# A nanobody against a MarR-type protein

The target was a helix-turn-helix MarR-type domain-containing protein from Candidatus Thorarchaeota, possibly just one domain of it. Structures and the effects of mutations were both computed, and nothing was measured.

Target: MAFQLPGSALVVLRSLARSGPMSPKEITSTTKLPPRTVSSAIKRLSRLRLLRRVPDLQDMRKCLYGPNLEVAKEMVTKYGSDSMVAVQLSLILAVR

Starting nanobody: EVQLVESGGGLVQAGGSLRLSCVASGIFPGLGDAAWYRQPPGNERDWVATIEGDDTHYADSVKGRFTVSRDNAKNTLYLQMNSLEPEDTATYYCWDLIRDIWGQGTLVTVSS

Computed backbone of the complex, before any changes:
Amino acid sequence: MAFQLPGSALVVLRSLARSGPMSPKEITSTTKLPPRTVSSAIKRLSRLRLLRRVPDLQDMRKCLYGPNLEVAKEMVTKYGSDSMVAVQLSLILAVR
Amino acid sequence: EVQLVESGGGLVQAGGSLRLSCVASGIFPGLGDAAWYRQPPGNERDWVATIEGDDTHYADSVKGRFTVSRDNAKNTLYLQMNSLEPEDTATYYCWDLIRDIWGQGTLVTVSS
């Protein structure tokens, strides 16, 4: 199985794992990726259930995204540790 | 360990062309998704171009003048820069999006 994430999606997911939940605007400023690239990455990651929505307790209208590390772990197991996507996600899971 | 080394920078007159290279050393599975950024003197690093698989994307300021490409056999990323303007003066960096590593940069100076 040759499934893998685009590099920009990895950049977004990695930044969320490293920095915690962020809005799309914060992801754009943090990653320095173009806004349309960030939007596409969020859509792709959401479809794979690799993002989790997190309410902003100071502004409940604002939607923050965080990584869904449980889904990431499940995908590593599902696709096998030697698969391309598992290698990508293992790097994300190793972020402190 | 993988390192990225940019080359091809230098002094060029406005209207001229340069081709930058970014060579990945070592064993490098998945050298596909990468980007060029530039840092003008005294400014922050700005996005220039991205290549993901066969898809390419460019900043508005460089569209039509710059072309990003990749030679997977040589583990090399290229940036062809045409119709250069003094505002293109910057240190140019390549970024491996997969491994989150940056090159050391190559300086491009465009004189009027």
């Amino acid at each position: 199985m040759a499934f893998q994430l685009p590099g920009s999606a990895l950049v977004v997911l990695r930044s969320l794992a490293r920095s915690g939940p962020m809005s799309p605007k914060e992801i754009t400023s943090t990653t320095k990726l173009p806004p349309r690239t960030v939007s596409s990455a969020i859509k792709r990651l959401s479809r794979l259930r690799l993002l989790r929505r997190v309410p902003d307790l100071q502004d409940m209208r604002k939607c923050l995204y965080g990584p869904n590390l449980e889904v990431a772990k499940e995908m590593v197991t599902k696709y096998g540790s030697d698969s391309m996507v598992a290698v990508q996600l293992s790097l994300i899971l190793a972020v402190r | 360990e993988v390192q990225l080394v940019e080359s091809g920078g230098g002094l060029v007159q406005a209207g001229g062309s340069l081709r930058l290279s970014c060579v990945a050393s070592g064993i490098f599975p998945g050298l596909g998704d990468a980007a060029w950024y530039r840092q003008p003197p005294g400014n922050e690093r700005d996005w220039v171009a991205t290549i993901e698989g066969d898809d390419t994307h460019y900043a508005d300021s460089v569209k039509g003048r710059f072309t990003v490409s990749r030679d997977n056999a040589k583990n090399t990323l290229y940036l062809q820069m045409n119709s250069l303007e003094p505002e293109d003066t910057a240190t140019y960096y390549c970024w491996d999006l997969i491994r989150d590593i940056w090159g050391q940069g190559t300086l491009v100076t465009v004189s009027s």

Residues are numbered sequentially along each chain, without an antibody numbering scheme.

The nanobody's CDR3 lay against the target helix carrying Gly7, Leu10, Val11 and Arg14. Nearby, the binder's Asp33 (CDR1) and Glu52 (CDR2) hydrogen-bonded to that helix's beginning. The framework met a target loop, with binder Tyr37 and Glu44 at target Lys32 and binder Trp47 on target Pro34. Each design below was compared with its parent, the best design up to that point.

## CDR3 and CDR2 along the Gly7–Arg14 helix

The first design combined L97D and I98L in CDR3. Leu97 had rested on the target's Gly7 and Val11, Ile98 on its Leu10, and both had hydrogen-bonded to its Arg14 through their backbones. This binder was predicted to engage the target far less tightly than the parent, and had no reliable pose. Burying a carboxylate against a nonpolar patch is probably costly, though I98L may have contributed.

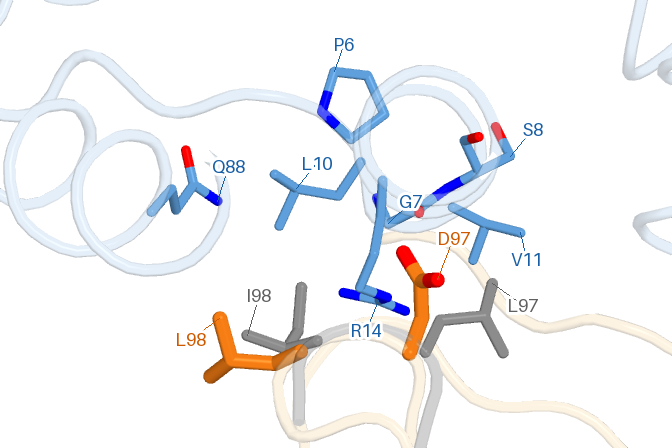
L97D and I98L overlaid on the parent's pose near Gly7, Leu10, Val11 and Arg14, with old side chains gray, new ones orange and target residues blue. Each close-up shows one of several predicted models, with close polar atoms joined by dashes; the text goes by what most predictions agree on, which may be fewer bonds.

Next came E52D with L97G. In CDR2, Glu52 had hydrogen-bonded to the target's Ser8 and to the backbone of Gly7 and Ser8. With these mutations, predicted affinity fell steeply, and the binder's placement became uncertain. Aspartate may not reach as far, and glycine gives up Leu97's packing altogether.

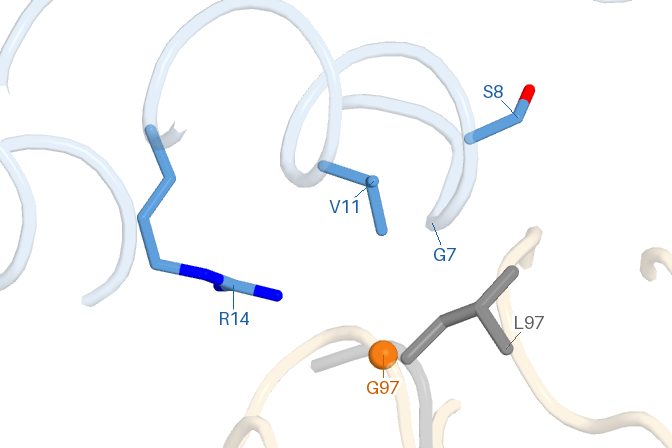
L97G on the parent's pose, beside target Gly7, Ser8, Val11 and Arg14.

W95F and D100E both altered CDR3, where Trp95 had touched target Val11 and Asp100 had formed salt bridges with target Arg14 and Arg18. Computed affinity decreased greatly relative to the parent, and no clear binding mode emerged. Although conservative, the mutations shrank a ring and shifted a charge, either of which could spoil a close fit.

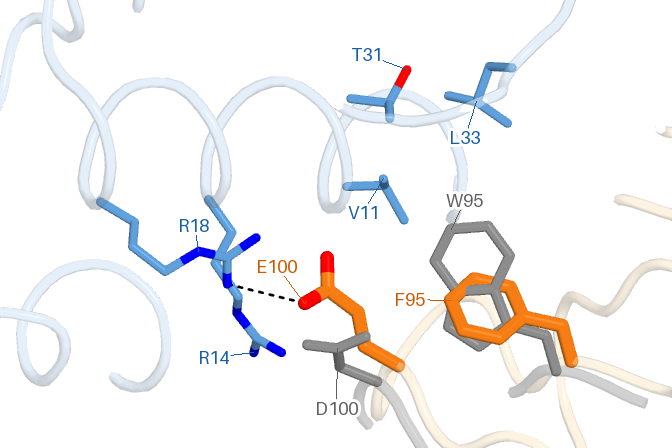
W95F and D100E with target Val11, Arg14 and Arg18.

L97V with D100N shortened the side chain on target Val11 and neutralized the one facing the arginines. The pair was modelled as strongly affinity-reducing and left the pose unresolved. Poorer packing and lost charge pairing were both possible causes.

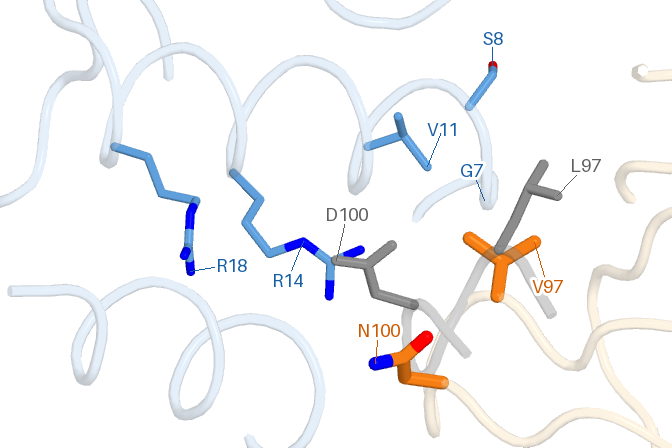
L97V and D100N near target Gly7, Val11, Arg14 and Arg18.

D100E was then tried alone, lengthening the salt-bridging side chain by a methylene. By prediction, this binder plausibly bound much worse, and it could not be placed reliably. Charge alone thus seemed insufficient: in this parent, the carboxylate's position probably mattered too.

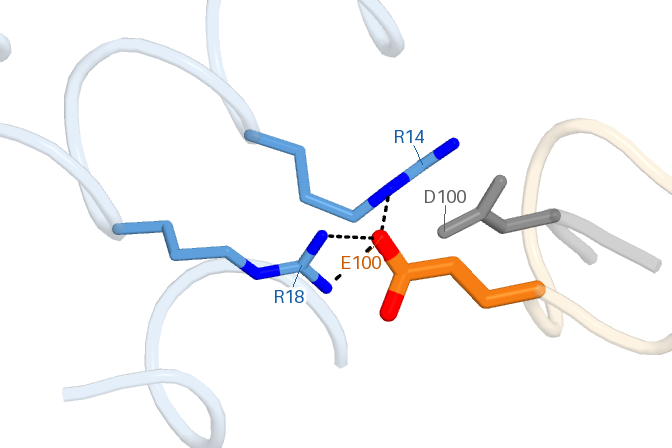
D100E beside target Arg14 and Arg18.

E52Y and L97N replaced the hydrogen-bond partner of target Ser8 and the leucine on target Val11. The binder bearing them was expected to hold the target far more loosely than the parent, with no settled pose. Tyrosine lacks the negative charge that suits a helix's amino end, and asparagine is a polar substitute for a greasy contact.

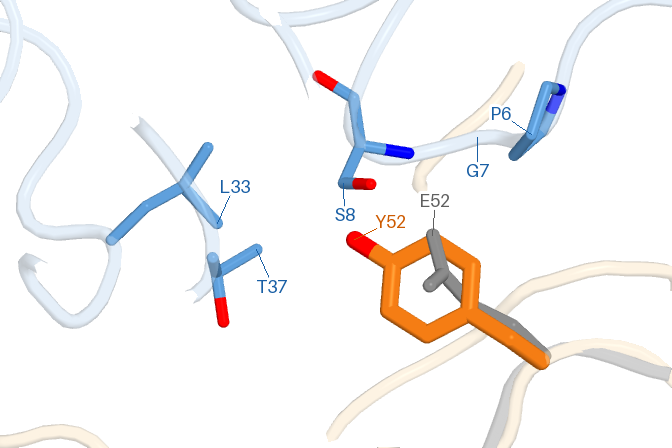
E52Y on the parent's pose, near target Pro6, Gly7 and Ser8.

I98F and D100M put larger, hydrophobic side chains at positions that had touched target Leu10 and the arginines. Modelled affinity dropped sharply, and no dependable complex was found. Methionine cannot form salt bridges, and phenylalanine may have crowded the helix.

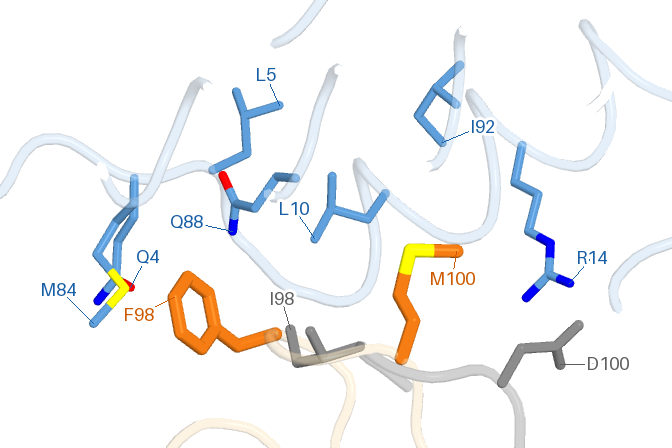
I98F and D100M amid target Leu10, Arg14, Gln88 and Ile92.

## The flanks near target Thr31 and Val87

The next design joined P29F in CDR1 to W95R and R99W in CDR3. Trp95 had lain against target Val11, while Pro29 and Arg99 had no persistent contacts. Predicted affinity increased, and this design became the parent.

Arg95 hydrogen-bonded to the backbone of target Thr31. Phe29 grazed the target's Val87, and Trp99 brushed its Arg14 and Leu91. Meanwhile, Asp100 lost its salt bridges and Leu97 its backbone bond to Arg14. Arginine's long reach to a backbone carbonyl may have helped offset those losses, but this design could not separate the three mutations.

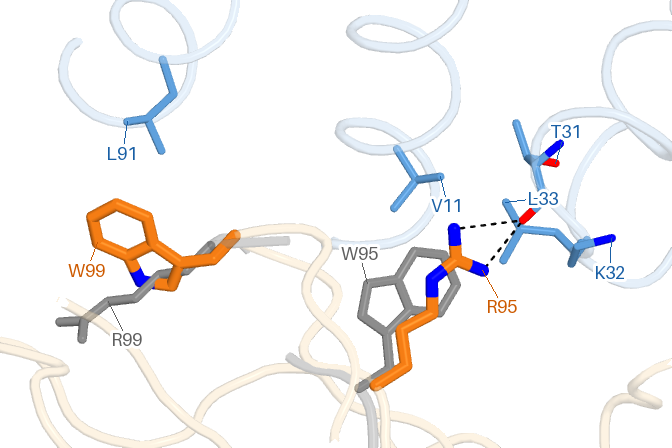
W95R and R99W with target Val11, Thr31, Lys32 and Leu91.

Y58N and L97F followed. Tyr58, in CDR2, had no lasting contact, whereas Leu97 still sat on target Gly7 and Val11. The combination was computed to reduce affinity greatly. Asn58 stayed clear of the target, Phe97 touched Gly7, Ser8, Val11 and Leu33, and the binder's Trp102 gained contact with target Lys32. These extra contacts did not explain the loss, though the ring may have been too bulky.

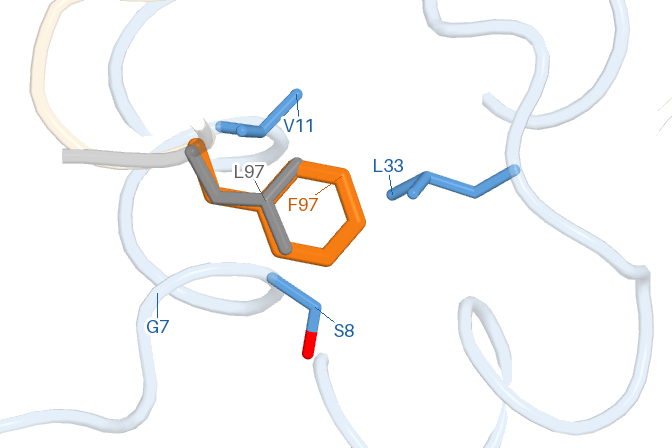
L97F among target Gly7, Ser8, Val11 and Leu33.

R95S shortened the side chain that had bonded to the backbone of target Thr31. The prediction suggested much worse binding and offered no trustworthy pose. Serine was probably too short to bridge the gap.

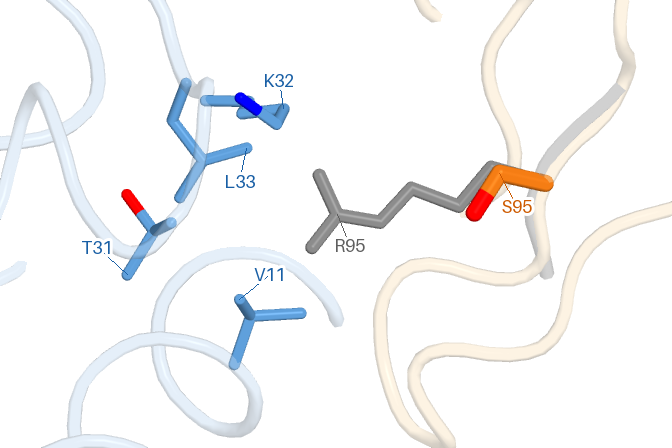
R95S on the parent's pose, near target Val11, Thr31 and Leu33.

R95W exchanged the same arginine for the original tryptophan. This binder was predicted to engage far less tightly than the parent, and its pose was undetermined. Phe29 and Trp99 were therefore insufficient without Arg95. Since neither a small nor a large replacement served, arginine's reach and hydrogen-bond donors probably mattered more than bulk.

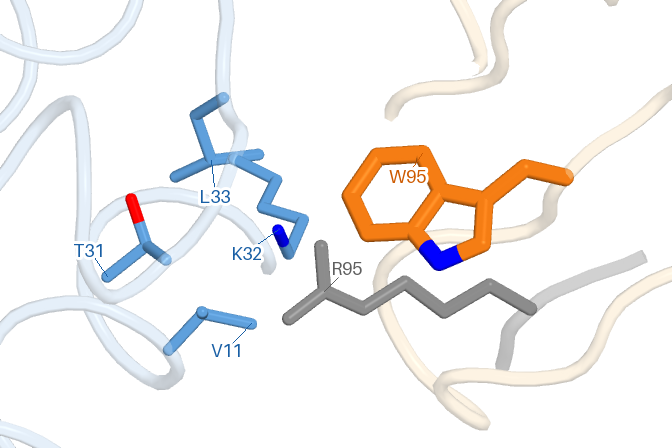
R95W near target Val11, Thr31, Lys32 and Leu33.

## CDR2's edge and the center of the interface

Y58N was next made alone, at a position lacking stable target contacts. Predicted affinity held about steady, and the parent was kept. Asn58 again stayed off the target, although the binder's Trp99 now rested on target Val87. This tolerance pointed to L97F as the likely cause of the earlier pair's loss.

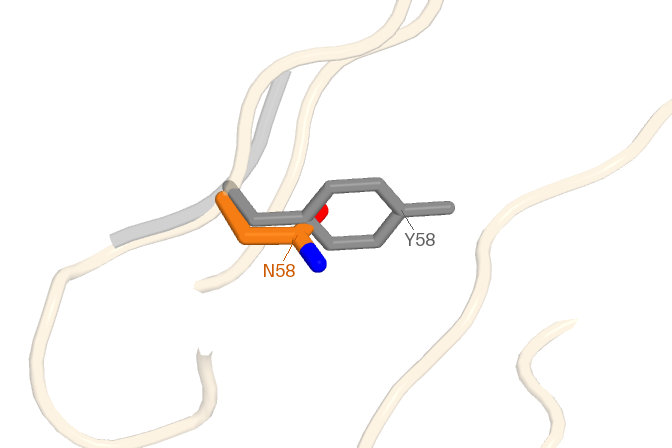
Y58N, with no target residue close enough to be drawn.

D33S, L97E and I98L came together. Asp33 had lain against target Gly7 and bonded to its backbone, Leu97 had covered Gly7 and Val11, and Ile98's backbone had bonded to Arg14. Computed affinity was far below the parent's, without a convincing pose. Serine may have lost the Gly7 bond, while glutamate brought charge to a nonpolar patch.

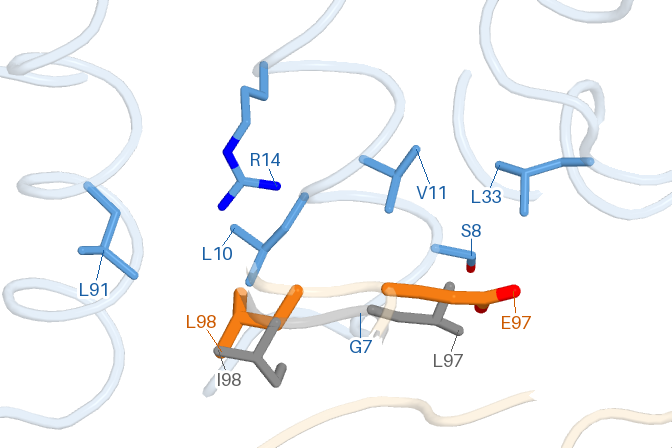
L97E and I98L on the parent's pose, by target Gly7, Leu10, Val11 and Arg14.

D33N, R95S and L97F altered the binder's contacts with target Gly7, Thr31 and Val11. The set was modelled as heavily affinity-reducing, and the binder had no firm placement. R95S had produced a large predicted loss by itself, so little could be learned about D33N.

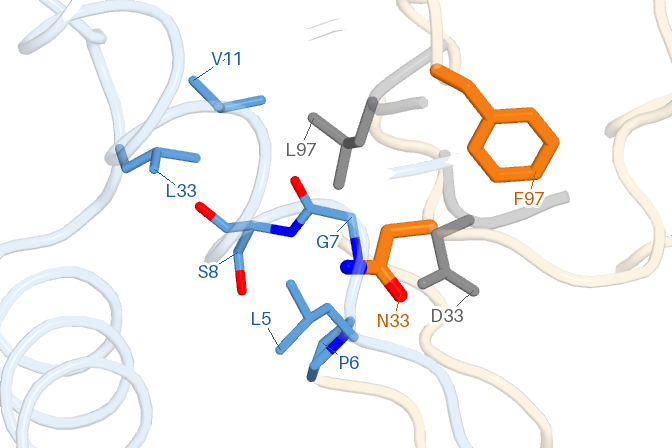
D33N and L97F on the parent's pose, near target Gly7, Ser8 and Val11.

L97N, I98V and D100E were all in CDR3. Leu97 and Ile98 had contacted the helix as above, while Asp100 by now only skimmed target Val11 and Arg14. Much weaker binding was expected, and no pose stood out. Losing leucine's nonpolar surface was one plausible, but untested, explanation.

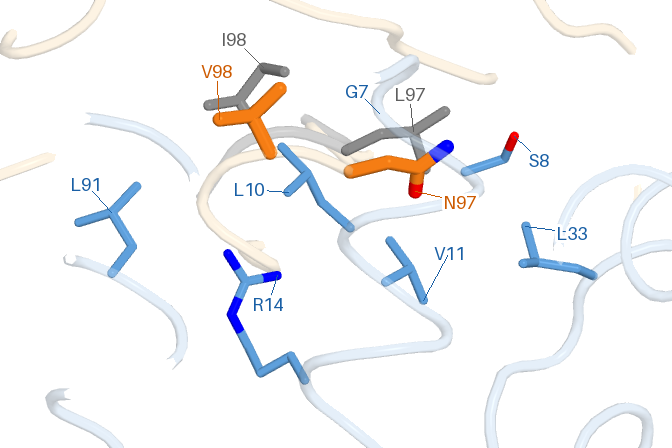
L97N and I98V on the parent's pose, by target Gly7, Leu10, Val11 and Arg14.

D33A, E52W and D100L removed the carboxylates bonded to target Gly7 and Ser8, along with the one lightly touching Arg14. The resulting binder was predicted to grip far less tightly and could not be positioned with confidence. The backbone NH groups at the helix's start had probably been left without partners.

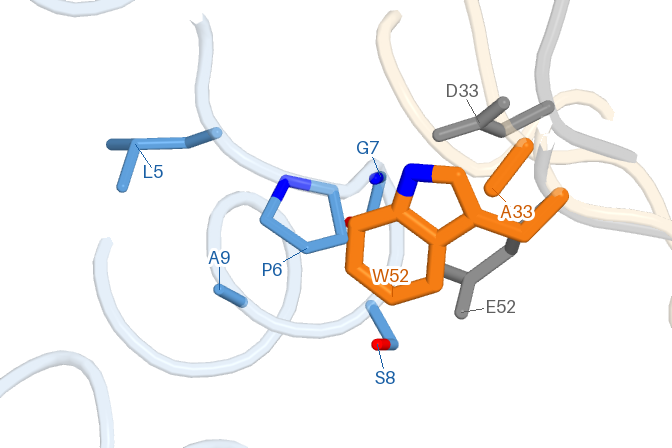
D33A and E52W on the parent's pose, around target Pro6, Gly7 and Ser8.

## The CDR3 tip and the CDR2 strand

I98S and W99L made the tip of CDR3 smaller. Ile98 had bonded to target Arg14 through its backbone, and Trp99 had only grazed Arg14 and Leu91. Predicted affinity rose, and both mutations were carried forward. Ser98 kept the backbone bond, which needs no particular side chain, and Leu99 still brushed Arg14. No new contact explained the gain, though less bulk may have let the loop settle.

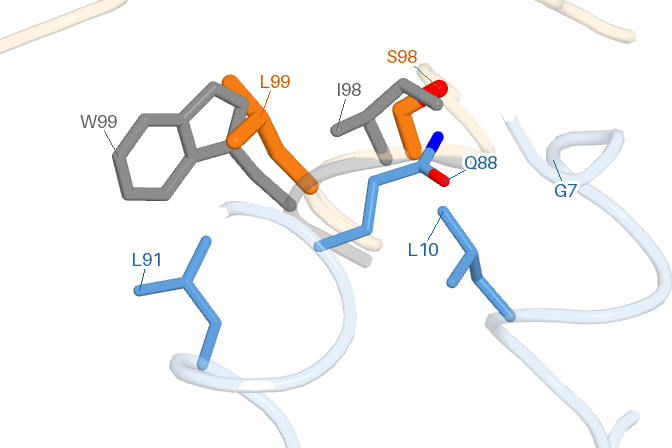
I98S and W99L near target Leu10, Gln88 and Leu91.

H57D changed a CDR2 histidine that had made no consistent contact with the target. Computed affinity increased over the parent's, and the mutation was kept. Asp57 formed a salt bridge with target Arg36, and the backbone of neighboring Tyr58 gained a hydrogen bond to the same residue. The carboxylate probably anchored this edge of the interface by pairing with a previously unused positive charge.

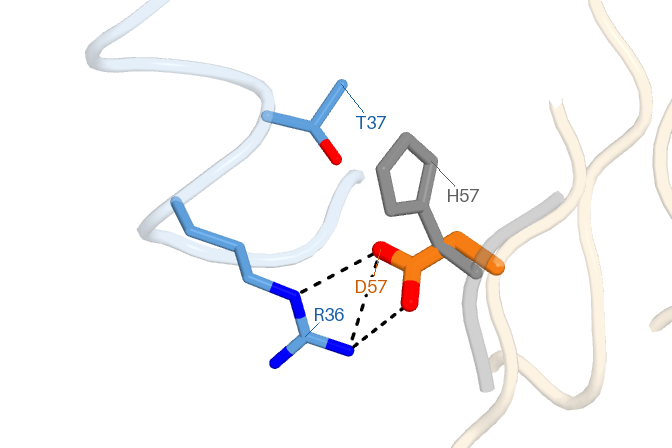
H57D beside target Arg36 and Thr37.

## The resulting complex

The best design carried P29F, H57D, W95R, I98S and R99L. It was predicted to bind far better than the starting nanobody, with a confidently modelled interface in which Phe29 lay against target Met84 and Val87.

Final nanobody: EVQLVESGGGLVQAGGSLRLSCVASGIFFGLGDAAWYRQPPGNERDWVATIEGDDTDYADSVKGRFTVSRDNAKNTLYLQMNSLEPEDTATYYCRDLSLDIWGQGTLVTVSS

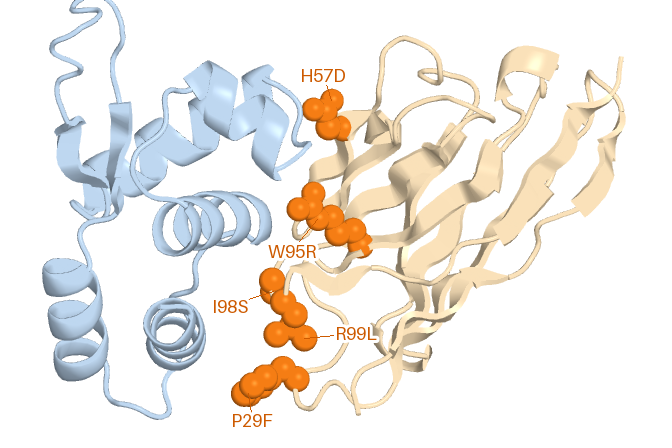
The whole final complex, with the target pale blue, the binder pale orange and side chains that differ from the start as orange spheres.

## What the target asks of a binder

The predictions favored leucine at binder position 97, over target Gly7 and Val11. Every design with a smaller, polar, charged or aromatic residue there fared far worse, although each included other mutations. They also favored keeping Asp33 and Glu52 at the helix's start, with the same caveat. Framework Tyr37 and Trp47 remained on target Lys32 and Pro34 but were never varied.

Single mutations gave the clearest support, favoring Arg95 for the backbone of target Thr31, Asp57 for target Arg36 and, in the starting design, aspartate over glutamate at 100. Phe29 suited the hydrophobic Met84–Val87 patch, and Ser98 with Leu99 suited the CDR3 tip, though their separate contributions were unknown.

The predictions argued against adding charge or bulk at 97, stripping the acids beside target Gly7 and Ser8, and replacing Arg95 once it was in place.